Side-chain replacements in a minibinder against type III pantothenate kinase

The surface that the binder covers on type III pantothenate kinase combines a largely hydrophobic helix face, rich in leucine, with a cluster of acidic side chains and several neighbouring loops. Every structure and every effect on binding described here is a computational prediction, not a measurement.

The target sequence is: MKMNFSDPTAVGADRVAEMVGAKSTYGAPALVIDLGTSTTFELLDEAGAFRGGIIAPGMKLGAQALARGAAQLAAVELRAPKSLLGRTTAEAMQAGIVMGEVARIDGLIDMIWADCGYTTPVVLVGQHAEAIAALMTHAVTVDQTLALRGLLELYAANTRR

The starting design, an 88-residue minibinder, is: SSFIEALRRFRAILRSYGSNYELRIRFYSRRSSSPDGSARDFREAIEDAESDDASVSISQDGDTVTLTFYDSDGDPVATLEVEFIPIQ

Folding the sequences together gives this model.
Amino acid sequence: MKMNFSDPTAVGADRVAEMVGAKSTYGAPALVIDLGTSTTFELLDEAGAFRGGIIAPGMKLGAQALARGAAQLAAVELRAPKSLLGRTTAEAMQAGIVMGEVARIDGLIDMIWADCGYTTPVVLVGQHAEAIAALMTHAVTVDQTLALRGLLELYAANTRR
Amino acid sequence: SSFIEALRRFRAILRSYGSNYELRIRFYSRRSSSPDGSARDFREAIEDAESDDASVSISQDGDTVTLTFYDSDGDPVATLEVEFIPIQ
């Protein structure tokens, strides 16, 4: 199987599938953001090269870290709070975890665009992607099939002959 | 939906293998004139699952992950196999 990366040993199987899916579906440049165990950002540059990314803990890891590392904090539902400043511990945790994720994603998009010198389409995948997208300042496309579309392209490339 | 949940689990499995593996991808479809299926059949399976609430199940045997696509009657119509092969 032929990989379309500058350093295929630096990219995991899931990130390859997502980046191939992004390139084939949305073209270049593109920014892919994946909400899972980690929240990851991957940049496909104007030349169609994978330029690197950012890895942050996902919302569930953040919630677990609060429960383990701070006071007696119970598990909370991962949803937007009714108001930004919580009046209960649960609301304060939801604000920090959920709205903090929204703010981190919006802010890192701005920083990535400033660093590379251009804007991109933004594709968001993973758990809670629709809910997070609805809270974001930036307009994004939610595409939960992105990895499968990448596998389709890799499959097609290997069987086309 | 069960499609999105299957995709979430599938992505988690892909991530567990990291960069030390390459992928071997096989697709099988009952609607193809070929037993191996085609890229068109694969695309249609994705689109049908996305649009029709069609069930998708996931299983893993060793280093092979299998997605099984079902029609609205619950009958299997396609299978995606992804084998993780260590890079030496």

The binder's first helix lays Phe3, Leu7 and Phe10 against the target's hydrophobic face and directs Arg11 and Arg15 toward the acidic cluster of target Asp14, Glu18 and Asp34. Its first strand and second helix cover more of the hydrophobic face. Each mutant is made from, and compared with, the best design so far, called the current lead. All replacements are in the binder.

Computed against the starting design, the combination of Phe10Ile, Arg11Phe, Leu23Phe and Ser38Glu is strongly negative for binding. No reliable placement on the target emerges. Phenylalanine cannot reproduce the salt bridges from Arg11 to target Glu18 and Asp34, a plausible cause that cannot be separated from the other replacements.

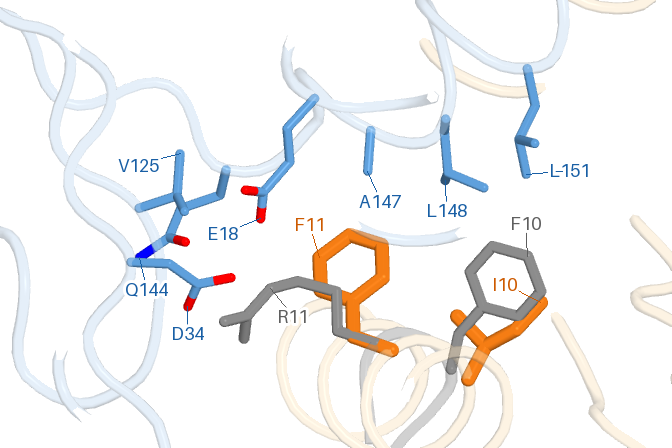
Arg11Phe and Phe10Ile near target Glu18, Asp34 and Leu151, with old side chains gray, new ones orange and target residues blue. Only one of the repeated predictions is pictured each time, with dashes for its possible hydrogen bonds; some don't hold up in repeat predictions, and the text doesn't count them.

The Leu14Gln mutant gives roughly unchanged predicted affinity. Like leucine, glutamine rests against target Asp14, and it adds a hydrogen bond to the backbone of target Ala13. Nearby, the salt bridge from binder Arg15 to target Asp14 gives way to one with Glu18, so gains and losses may cancel.

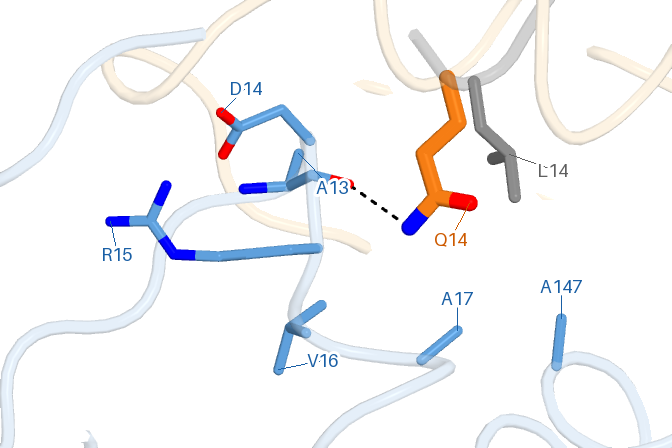
Leu14Gln beside target Ala13 and Asp14.

With Arg11Leu, Leu14Ile, Ala39Tyr and Glu50Tyr, modelled affinity probably sinks far below that of the current lead. The binder's position becomes uncertain. The mutant removes the charges that paired Arg11 with the acidic cluster and Glu50 with target Arg149, and either loss could contribute.

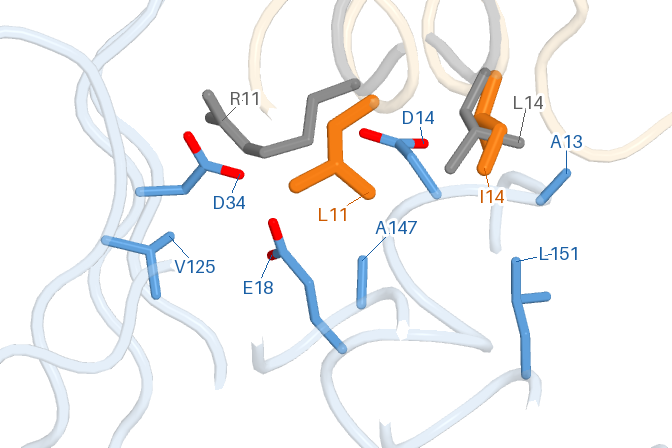
Arg11Leu and Leu14Ile, laid onto the earlier design's pose, with target Asp14, Glu18 and Asp34.

The Glu22Leu replacement seems to do little to predicted binding. The glutamate, in the first strand, has no lasting partner on the target, whereas leucine reaches target Phe5. The loss of a salt bridge between binder Arg43 and target Glu153 may offset this hydrophobic contact.

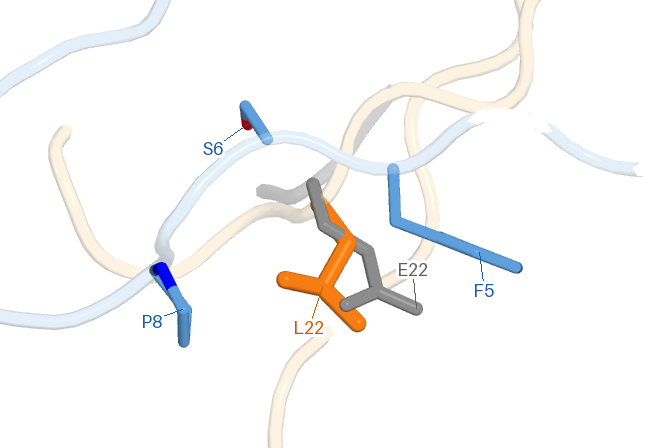
Glu22Leu with target Phe5, Ser6 and Pro8.

Together, Leu23Lys, Ile25Leu, Arg26Phe and Arg43Lys are expected to weaken binding greatly. In the current lead, Leu23 meets target Ala13, and Ile25 lies against target Leu151, Leu154 and Tyr155. A charge and an altered shape may suit these nonpolar surroundings poorly, but the modelled complex is too uncertain to show it.

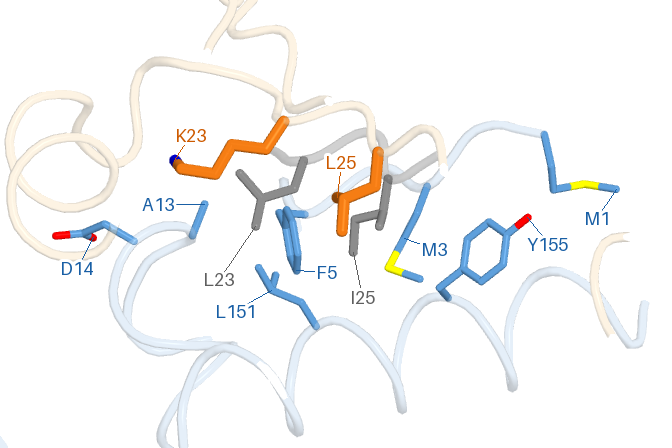
Ile25Leu and Leu23Lys with target Ala13, Leu151 and Tyr155.

The calculations indicate that Phe42Leu disfavors complex formation. From the second helix, the phenylalanine ring spans target Leu151, Leu152 and Tyr155, while leucine no longer reaches Leu151. Because the replacement stands alone, it suggests that this position needs the reach of the ring as well as hydrophobic character.

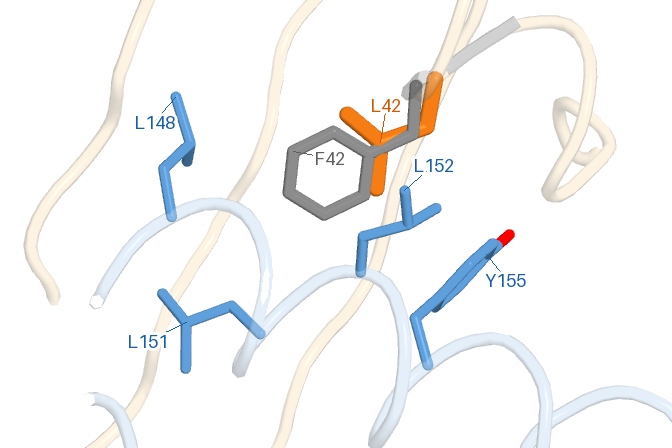
Phe42Leu against target Leu151, Leu152 and Tyr155.

Relative to the current lead, the computed effect of Arg15Leu, Phe27Tyr, Ala39Gly and Glu50Lys is strongly negative for binding. Without a dependable model of the complex, only the old contacts offer clues. Leucine cannot pair with target Asp14 and Asp34 as binder Arg15 does, and Lys50 would put a positive charge near target Arg149.

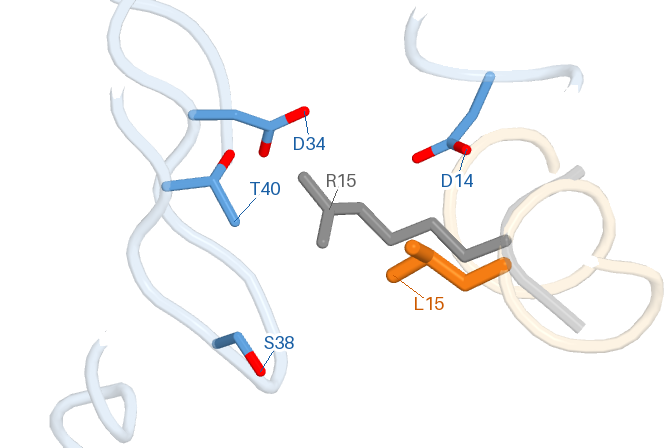
Arg15Leu, superimposed on the earlier design's pose, with target Asp14 and Asp34.

The Ala39Lys mutant shows a loss of predicted affinity. Alanine sits against target Ala156, while lysine touches target Leu152 and forms a salt bridge with Glu153. However, binder Phe42 loses target Leu151 and Tyr155, and binder Ile46 loses target Leu152. The new ion pair apparently fails to repay the disturbed packing of the second helix.

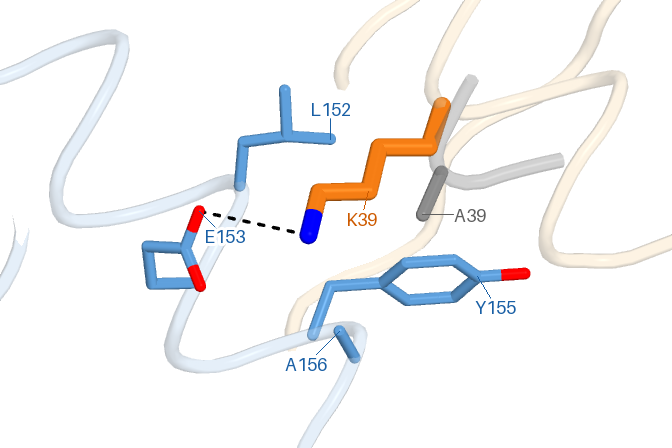
Ala39Lys with target Leu152, Glu153 and Ala156.

The modelled affinity of the Ser19Gln mutant probably stays level with the current lead, which is still the starting design. The loop serine rests on target Val11, whereas glutamine only grazes that residue and its neighbours, so the longer side chain seems to find no firm partner.

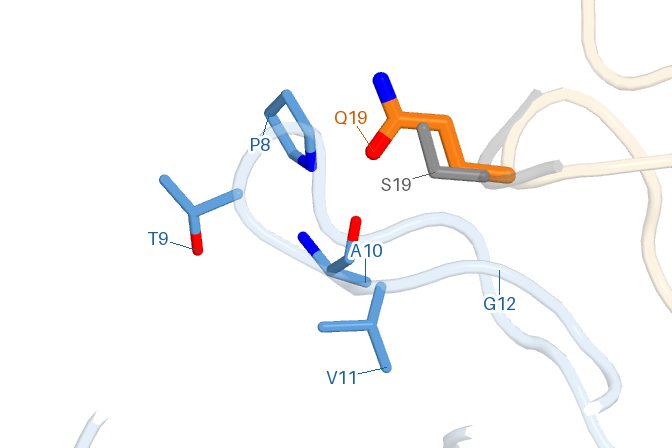
Ser19Gln beside the target loop from Pro8 to Gly12.

The Arg11Lys replacement seems to help predicted binding, and this mutant becomes the current lead. Lysine keeps the salt bridges to target Glu18 and Asp34 and also packs against target Ala147. Backbone hydrogen bonding with target Ala13 passes from binder Gly18 to Leu14 and Tyr17, although binder Arg15 loses its bridge to target Asp34. The smaller charged group may let the helix settle more snugly.

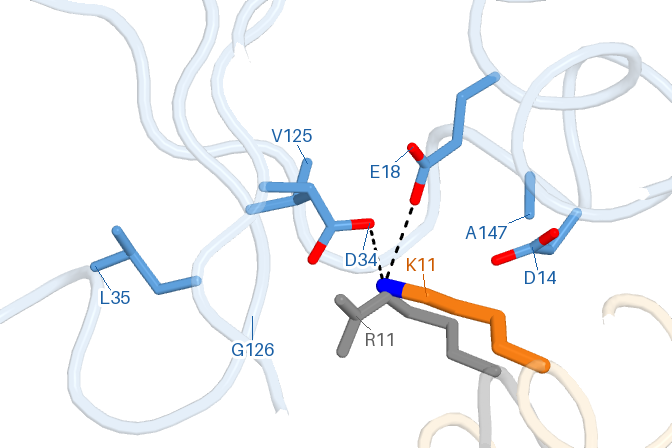
Arg11Lys with target Glu18, Asp34 and Ala147.

Combining Lys11Asn, Leu14Arg, Ile25Val and Phe84Tyr is expected to weaken binding. The binder shifts, and Asn11 hydrogen-bonds to the backbone of target Gln144 in place of the lysine's salt bridges. Arg14 takes up target Glu18, but the shorter Val25 scarcely reaches the hydrophobic face, and Tyr84 loses the phenylalanine's contact with target Ala13. Any of these changes could be responsible.

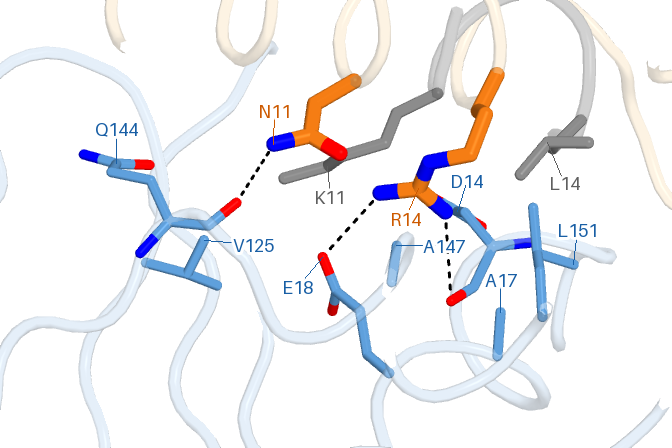
Leu14Arg and Lys11Asn with target Asp14, Glu18 and Gln144.

The calculations indicate that Arg8Asp, Leu23Met, Ala45Thr and Asp48Glu jointly favor complex formation, and all four join Lys11 in the current lead. Where Arg8 simply leans on target Gln127, Asp8 hydrogen-bonds to it and to the backbone of target Thr37, despite lying near the like charge of target Asp34. Leu23 only brushes target Leu151 and Leu154, while the flexible Met23 fits against target Ala13 and Val16. Binder positions 45 and 48 make no persistent contact before or after, so Asp8 and Met23 are the likelier contributors, though neither is tested alone.

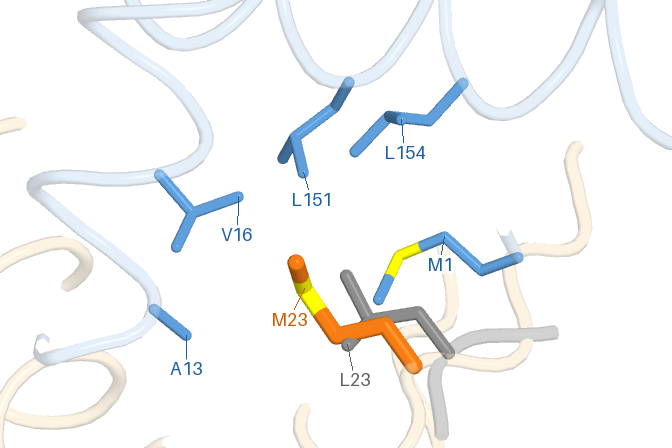
Leu23Met with target Ala13, Val16, Leu151 and Leu154.

Computed against this new lead, Leu14Ile is about flat for binding and is not retained. Isoleucine still contacts target Ala13 and Asp14, but the backbone hydrogen bond from this position to Ala13 disappears. A new one from binder Ser19 to the backbone of target Thr9 may compensate.

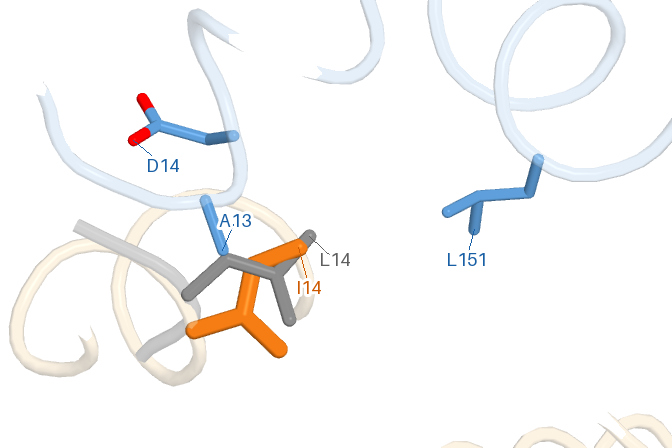
Leu14Ile with target Ala13, Asp14 and Leu151.

The mutant carrying Leu14Pro, Arg15Trp, Ile25Tyr and Phe42Tyr shows a large loss of predicted affinity. It finds no convincing position on the target. Proline may distort the first helix, tryptophan cannot form the salt bridge to target Asp14, and the tyrosines may crowd the hydrophobic face.

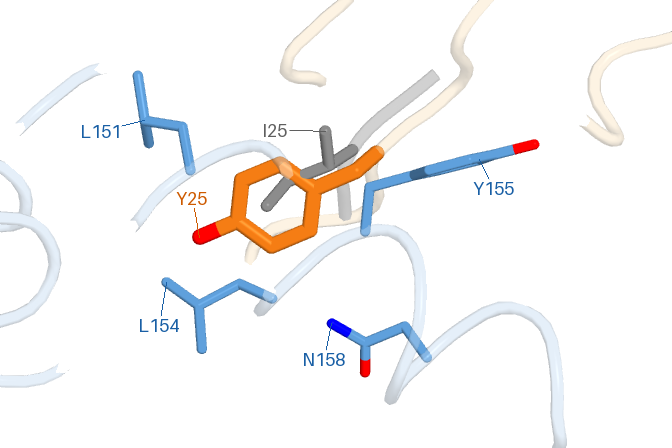
Ile25Tyr with target Leu151, Leu154 and Tyr155.

With Phe3Gln, Tyr21Lys, Ile46Arg and Phe84Leu, predicted affinity probably falls far below that of the current lead. The binder moves, Gln3 gives up the phenylalanine's packing against target Thr145 and Leu148, and Leu84 loses target Ala13. Arg46 pairs with target Glu153 but abandons the isoleucine's contacts with target Thr145, Leu148 and Arg149. Lost hydrophobic packing is a likely shared cause.

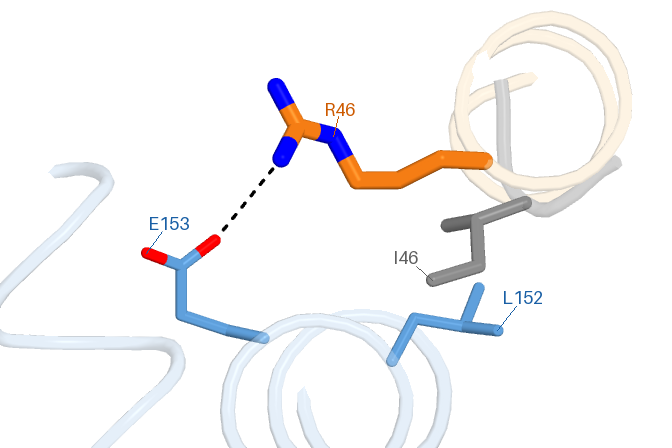
Ile46Arg, with the old binder laid onto the new pose, beside target Leu152 and Glu153.

The best design overall carries Arg8Asp, Arg11Lys, Leu23Met, Ala45Thr and Asp48Glu. Its interface is modelled with confidence, and it is predicted to bind far better than the starting design.

Its sequence is: SSFIEALDRFKAILRSYGSNYEMRIRFYSRRSSSPDGSARDFRETIEEAESDDASVSISQDGDTVTLTFYDSDGDPVATLEVEFIPIQ

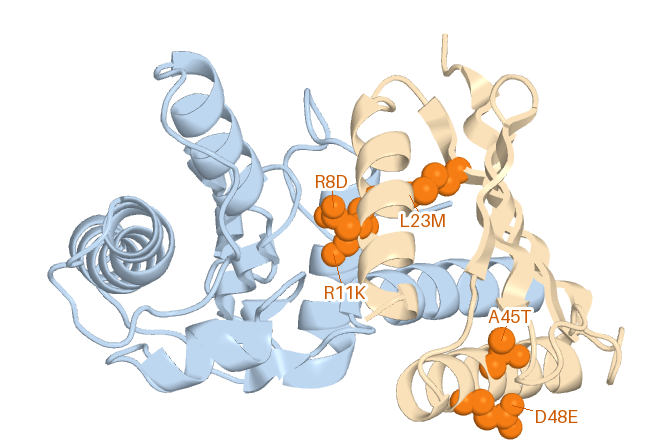
The whole final complex, with the target pale blue, the binder pale orange and side chains that differ from the start as orange spheres.

For this target, the predictions favor positive charge at binder positions 11 and 15, facing the acidic cluster. Lysine is preferred to arginine at 11, the only gain traced to a single replacement. Over the hydrophobic face they favor nonpolar side chains at 3, 7, 10, 25, 27, 42 and 46, with the most direct evidence for phenylalanine at 42. A short hydrogen-bond acceptor at 8 and methionine at 23 are favored as part of a group, and alanine is preferred to lysine at 39. Positions 14, 19 and 22 tolerate the single replacements tried, without clear benefit.

The predictions argue against removing the charge at 11 or 15, although such replacements occur only alongside others. They also argue against shrinking Phe42, and against gaining a salt bridge to target Glu153 at the expense of hydrophobic packing along the binder's second helix.